# Reshaping an antibody interface on ribosome-binding factor A

The antibody covered a largely helical surface of ribosome-binding factor A from Gammaproteobacteria. An exposed phenylalanine and several alanines made up its middle, with charged side chains alongside and an arginine-bearing loop at either end. The structures and effects on binding described here all came from computation, and nothing was measured at the bench.

Target sequence: MRSRQRLYQRPKHFGRELRVADFIQKELADLLRNKVRDPRINASELSVPEVKVSRDLAYADVYVARFLEHPTPTDPTDETVLDVLQRAAGFFRSELAARHSMRTTPELRFHLDRTEAEARRIEELLAQVRRA

Starting Fv: VH: QVQLQQPGTDLVKPGASVKLSCKASGYIIEDYPIHWVKQRPGQGLEWIGNILALLNIINQNEKFKNKATLTVDKSSSTAYMHLSSLTSEDSAVYYCAIKEDSLNYWGQGTTLTVSS VL: DIVMTQSQKFMSTSVGDRVSVTCKASQNVRNLVAWYQQKPGQSPKALIYSASNRYSGVPDRFTGSGSGTDFTLTISDVQSEDLTEYFCEQYSSSLSTFGGGTKLEIK

Predicted structure:
Amino acid sequence: MRSRQRLYQRPKHFGRELRVADFIQKELADLLRNKVRDPRINASELSVPEVKVSRDLAYADVYVARFLEHPTPTDPTDETVLDVLQRAAGFFRSELAARHSMRTTPELRFHLDRTEAEARRIEELLAQVRRA
Amino acid sequence: QVQLQQPGTDLVKPGASVKLSCKASGYIIEDYPIHWVKQRPGQGLEWIGNILALLNIINQNEKFKNKATLTVDKSSSTAYMHLSSLTSEDSAVYYCAIKEDSLNYWGQGTTLTVSS
Amino acid sequence: DIVMTQSQKFMSTSVGDRVSVTCKASQNVRNLVAWYQQKPGQSPKALIYSASNRYSGVPDRFTGSGSGTDFTLTISDVQSEDLTEYFCEQYSSSLSTFGGGTKLEIK
Repeated sequence: MRSRQRLYQRPKHFGRELRVADFIQKELADLLRNKVRDPRINASELSVPEVKVSRDLAYADVYVARFLEHPTPTDPTDETVLDVLQRAAGFFRSELAARHSMRTTPELRFHLDRTEAEARRIEELLAQVRRA
Repeated sequence: QVQLQQPGTDLVKPGASVKLSCKASGYIIEDYPIHWVKQRPGQGLEWIGNILALLNIINQNEKFKNKATLTVDKSSSTAYMHLSSLTSEDSAVYYCAIKEDSLNYWGQGTTLTVSS
Repeated sequence: DIVMTQSQKFMSTSVGDRVSVTCKASQNVRNLVAWYQQKPGQSPKALIYSASNRYSGVPDRFTGSGSGTDFTLTISDVQSEDLTEYFCEQYSSSLSTFGGGTKLEIK
């Protein structure tokens, strides 16, 4: 969250990395939903809750949340999913560059965000206890 | 250094099928979109399609939908294009290429001759 | 399908001149155009991507410009080895298309 101490002051370059992060978050979610066909990358079980872009715009740290409603031993591991996403980083970067007019697109680094998946799992367990 | 190796020539009879190969060295082939391009003698370039095996993405020119099938064999680092029901119109040079960001590498092409 | 039109099949020029090869897209392709050089008997060589960016090793005399539907490859100080064929390509969608080509020949 941005500091409120200077709400009426707007430096020309303030928030550039935040605007790029917002764009990347939106467009990667779309790419995962609409372009990817690999069964290891199931868009219904993936989300991109956060993207952080470095101030020099060289890197984007992409946090991916994964939630399996009914996990099985044959499901791909979180590490496998991250490996596929990271190996595809060049492809995703090219697709992002095709969708905006900036001269450069940050290099993508993928990370796992477990917070949302844990919250959903806890809510499901509570619902099961209530039904008993 | 990325290199794409294609056989120089292939001679086949009308009505047959052929599987053209494109072997990548220097990178993991499944991680890059592999493009296929046709060029008839003395003519321009015609895009056939591409394949990104890592994400199971195949895009193909509608003209080649029933002619060409694109696959990747990860274990041999080789991309393949299968051409079916060959006619003299299929006689051409076929290129494979890696095109991603500032990477743009082309194989030397395979000259396919369809002749009785 | 997005059609890429190179309206001049042949262009005459002289060594040392400045020449511009044009390419028109049938719809907006943003800046997602590449330019290729192809010498007889050789595979295409990529010159320009994203309308104006040179690939590594491409001489400064090659410049790309344009956006939207109208694109230009400009060759300044034409050399004898530049007297060959040039193709534009759009890749703004999942389906790529090439222009028909423009052959540069000696005046």

H: and L: mark the heavy and light chains, and unprefixed residues belong to the target. Numbering runs sequentially along each chain.

At the outset, H:Leu52, H:Leu54, H:Leu55 and H:Ile57 of CDR-H2 covered the patch around Ala88 and Phe91, while H:Glu30 and H:Asp31 formed salt bridges with Arg87. CDR-H3 lay against Gly90 and Ser94, and CDR-L1 reached Ala98.

## 1. H:D31N + H:L55R + L:S94Y

H:Asp31 paired with Arg87, and L:Ser94 grazed Lys35. H:Leu55 rested against Val36, Ala88 and Phe91, with main-chain hydrogen bonds to Arg37 and Asp38. The variant was a far poorer predicted binder than the starting design and could not be placed reliably on the target. Losing a salt bridge and putting a charge into a hydrophobic patch could both have contributed.

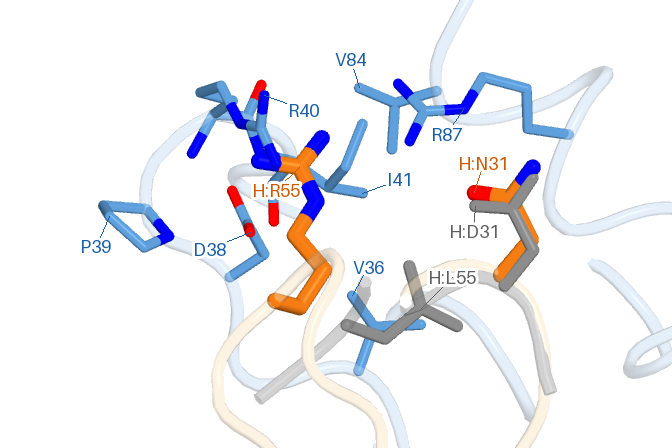
H:L55R and H:D31N laid onto the earlier pose near Val36, Asp38 and Arg87, with old side chains gray, new ones orange and target residues blue. In every panel, a dashed line is a polar contact in that particular model; a bond that most other predictions lack is treated as absent in the text.

## 2. L:N31H + L:S92K

Neither L:Asn31 nor L:Ser92 had a persistent contact with the target. Replacing them was predicted to strengthen binding, and this became the best design so far. L:His31 lay against Arg103 and hydrogen-bonded to the Met102 backbone, whereas L:Lys92 only brushed Ala98. H:Asp101 lost a hydrogen bond to Ser94. The histidine's new hold on the loop seemed the likelier source of the gain, though the two changes were not tried separately.

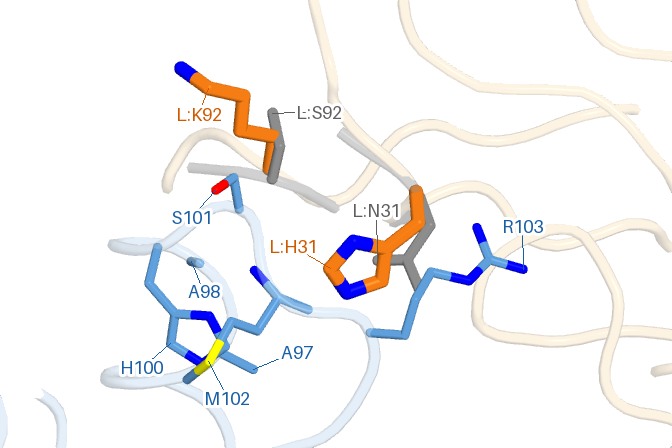
L:N31H and L:S92K near Ala98, Met102 and Arg103, with the old binder laid onto the new pose.

## 3. H:L54R + H:I57Y + H:N59I

H:Leu54 touched Val84, Arg87 and Ala88; H:Ile57 touched Lys35, Val36 and Phe91; and H:Asn59 just reached Lys35. The variant underperformed badly in silico, yielding no dependable pose. An arginine beside Arg87 may have been repelled, or the tyrosine may have crowded Phe91, but neither could be singled out.

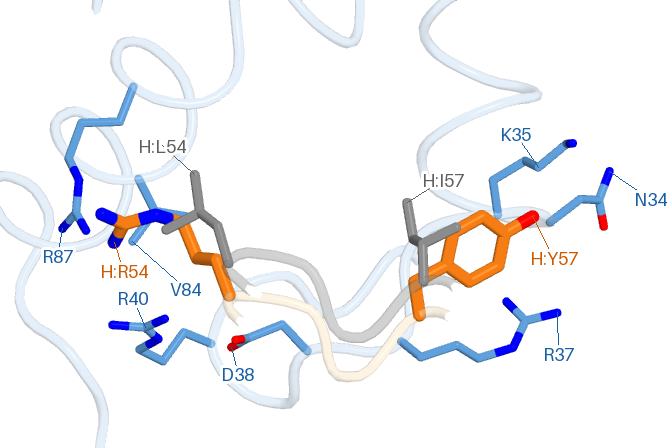
H:L54R and H:I57Y laid onto the earlier pose near Lys35, Arg40, Val84 and Arg87.

## 4. H:L54I + H:I57V + L:H31M

H:Leu54 and H:Ile57 flanked the hydrophobic patch, while L:His31 held Met102 and Arg103. This combination was predicted to bind more weakly. H:Ile54 retained only Val84, H:Val57 only Phe91, and L:Met31 scarcely met Ser101. The conservative aliphatic swaps apparently loosened the fit, and methionine lacks histidine's hydrogen-bonding ring, so the cost may have been shared.

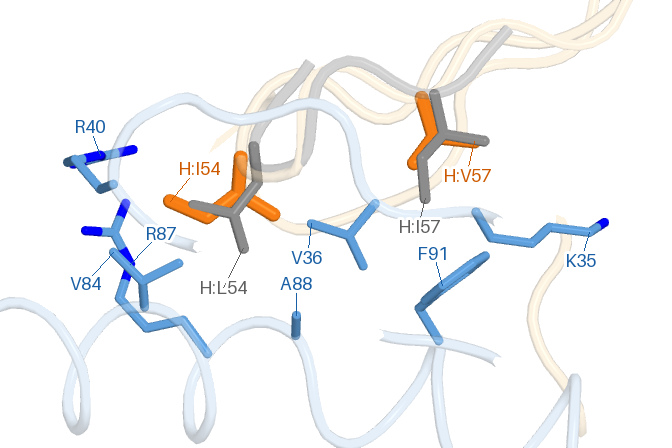
H:L54I and H:I57V beside Val36, Val84, Ala88 and Phe91.

## 5. H:L55R

In the best design so far, H:Leu55 nestled among Val36, Ala88, Phe91 and Phe92, its backbone bonded to Arg37 and Asp38. Arginine here was predicted to weaken binding sharply, and no convincing pose emerged. The likely reason was the cost of burying a long, charged side chain among nonpolar ones. This change alone could have accounted for variant 1.

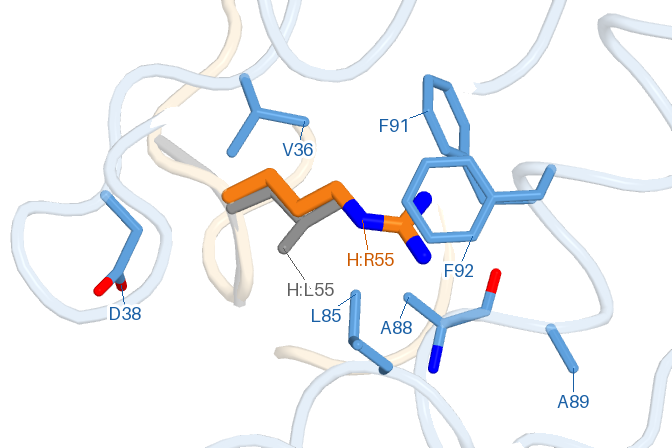
H:L55R laid onto the earlier pose among Val36, Ala88, Phe91 and Phe92.

## 6. H:D31Y + H:N56E + L:R30G

H:Asp31 formed its salt bridge with Arg87, and H:Asn56 leaned on Arg37 and Asp38. L:Arg30 bonded to the Ala98 backbone and touched His100 and Ser101. The result was a much poorer predicted binder whose position on the target was uncertain. Plausible causes included the missing aspartate, a new acid near Asp38 and glycine's lack of a side chain.

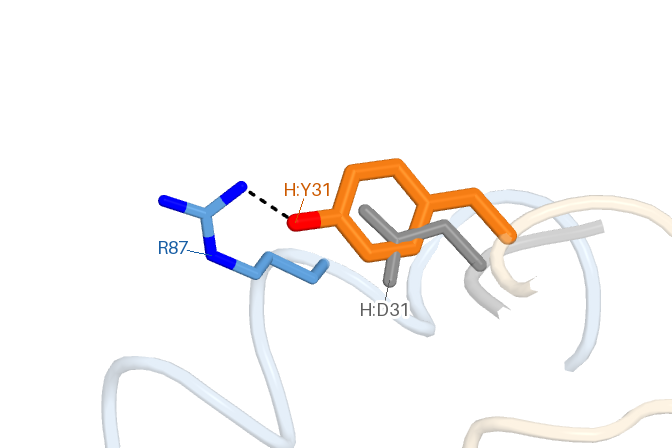
H:D31Y beside Arg87.

## 7. L:R30N

This time L:Arg30, which contacted Ala98, His100 and Ser101, was changed alone. The variant outperformed variant 2 in silico and became the best design so far. L:Asn30 stayed against Ser101 and hydrogen-bonded to the backbone of His100 instead of Ala98. A short, neutral amide probably suited this stretch of main chain better than a flexible cation near the basic Arg99 and Arg103.

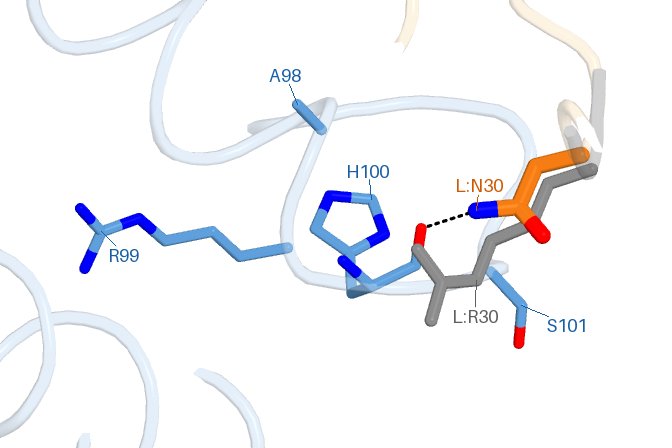
L:R30N beside Ala98, Arg99, His100 and Ser101.

## 8. L:N30K

L:Asn30 had its bond to the His100 backbone and its contact with Ser101. With lysine in its place, the antibody was predicted to bind more weakly. L:Lys30 lay against His100 without the hydrogen bond, although H:Glu100 gained one to the Phe91 backbone. Again the site seemed to prefer a compact amide to a long, positive side chain.

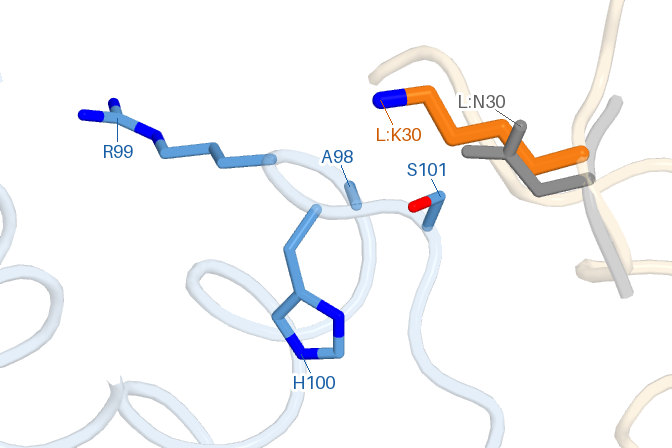
L:N30K beside Ala98, Arg99, His100 and Ser101.

## 9. H:L52F + L:N30G + L:K92Y

H:Leu52 touched Phe91, L:Asn30 engaged His100 and Ser101, and L:Lys92 skimmed Ala98. Together the changes were predicted to weaken binding greatly. H:Phe52 reached both Ala88 and Phe91, and L:Tyr92 remained marginal, but L:Gly30 made no lasting contact and H:Glu100 came away from Gly90. Losing the asparagine was a reasonable suspect, given variant 8.

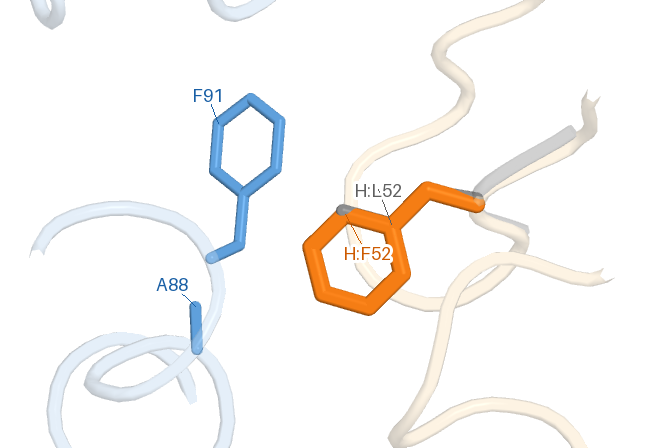
H:L52F beside Ala88 and Phe91.

## 10. H:P33Y + H:L52F + L:S94D

H:Leu52 rested on Phe91, whereas H:Pro33 and L:Ser94 had no consistent partners. The variant was predicted to bind more tightly and replaced variant 7 as the best design so far. H:Tyr33 and H:Phe52 both met Phe91, the latter also covering Ala88. L:Asp94 sat close to Glu95, a potentially repulsive pairing.

Contacts shifted elsewhere too. H:Leu54 left Val84, and H:Leu55 gave up Val36 and its backbone bond to Arg37 while settling against Asp38. L:His31 and L:Ser50 gained hydrogen bonds to the backbones of Ser101 and Arg103, respectively. Aromatic packing around Phe91 was a plausible explanation, though no change was isolated. The presence of H:Phe52 here suggested it had not been the sole problem in variant 9.

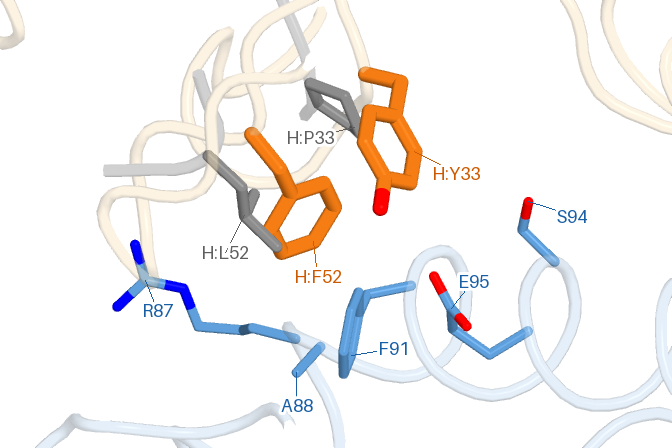
H:L52F and H:P33Y near Arg87, Ala88, Phe91 and Ser94.

## 11. H:D31S + L:L32F + L:S52T

H:Asp31 paired with Arg87, L:Leu32 touched Ala97, and L:Ser52 hydrogen-bonded to Arg103. In silico, this variant underperformed by a wide margin. L:Phe32 and L:Thr52 kept those contacts, and L:Ser50 gained packing against Arg103. H:Ser31, however, exchanged the salt bridge for a bond to the Arg87 backbone, and L:Asn30 lost its bond to His100. Those two losses may have dominated, with the bulkier L:Phe32 perhaps disturbing its loop.

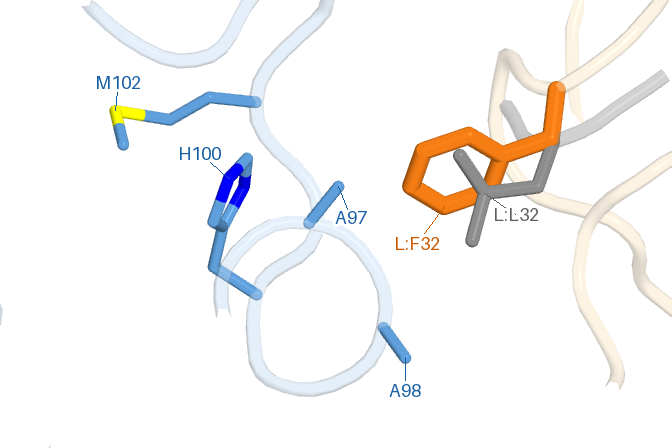
L:L32F near Ala97, Ala98, His100 and Met102.

## 12. H:I34T + H:S102Y

Neither H:Ile34 nor H:Ser102 regularly touched the target. Predicted binding was essentially unchanged, and the changes were not kept. H:Thr34 remained out of contact and H:Tyr102 merely grazed Glu107, presumably too lightly to matter.

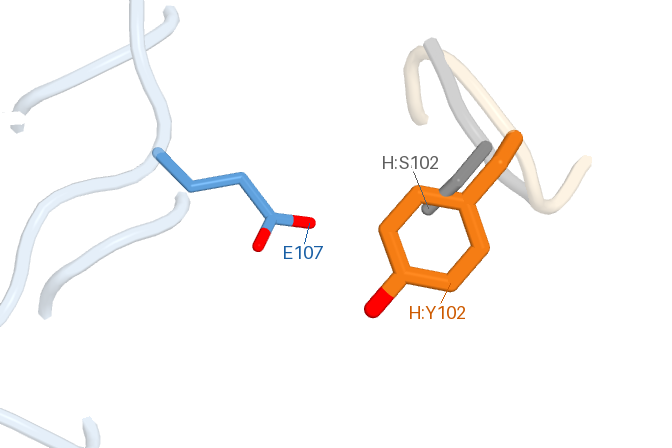
H:S102Y near Glu107.

## 13. H:Y32L

H:Tyr32 lay between two interface residues but had no stable contact itself. The variant performed about equally in silico and was not carried forward. Leucine also found no partner, which probably explained the indifference.

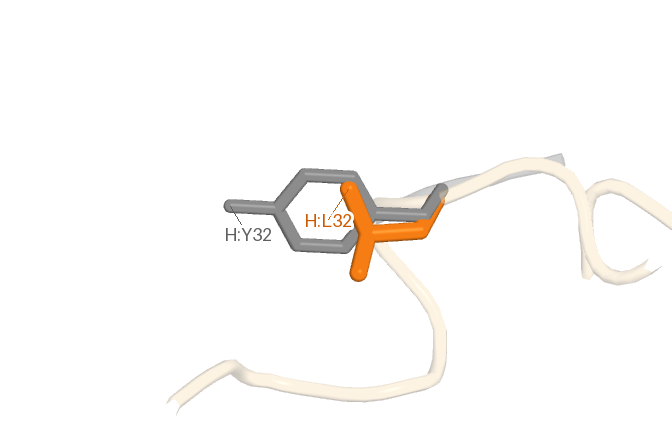
H:Y32L, with no target residue near enough to be drawn.

## 14. H:Y33S + H:L54P

H:Tyr33 lay on Phe91, while H:Leu54 touched Arg87 and Ala88 and hydrogen-bonded through its backbone to Arg40. The pair of changes made a far poorer predicted binder, without a trustworthy pose. Serine removed an aromatic ring and proline may have distorted CDR-H2, but their shares could not be separated.

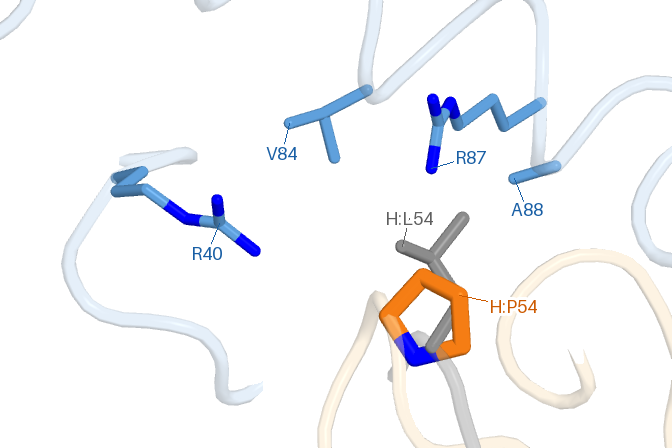
H:L54P near Arg40, Val84, Arg87 and Ala88.

## The final design and the target's preferences

Variant 10 was the best overall, a far better predicted binder than the starting design, with a confidently modelled interface. It carried H:P33Y + H:L52F + L:R30N + L:N31H + L:S92K + L:S94D.

Final Fv: VH: QVQLQQPGTDLVKPGASVKLSCKASGYIIEDYYIHWVKQRPGQGLEWIGNIFALLNIINQNEKFKNKATLTVDKSSSTAYMHLSSLTSEDSAVYYCAIKEDSLNYWGQGTTLTVSS VL: DIVMTQSQKFMSTSVGDRVSVTCKASQNVNHLVAWYQQKPGQSPKALIYSASNRYSGVPDRFTGSGSGTDFTLTISDVQSEDLTEYFCEQYKSDLSTFGGGTKLEIK

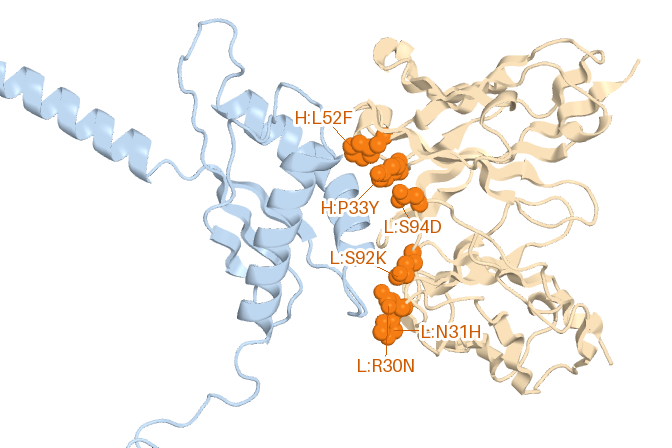
The final complex, with the target pale blue, the binder pale orange and side chains that differ from the start as orange spheres.

The predictions favored a hydrophobic cover over Ala88 and Phe91, with aromatic rings at H:33 and H:52, leucines at H:54 and H:55, and isoleucine at H:57. Acids met the neighboring arginines: H:Glu30 and H:Asp31 paired with Arg87, and H:Asp101 with Arg93. Along the loop from His100 to Arg103, the favored design used hydrogen-bonding side chains, namely L:Asn30, L:His31, L:Ser50 and L:Ser52.

The clearest things to avoid were arginine at H:55 and long, positive side chains at L:30. Replacing H:Asp31 or H:Leu54, or putting glycine at L:30, always accompanied weaker predicted binding, although each was tried only alongside other changes.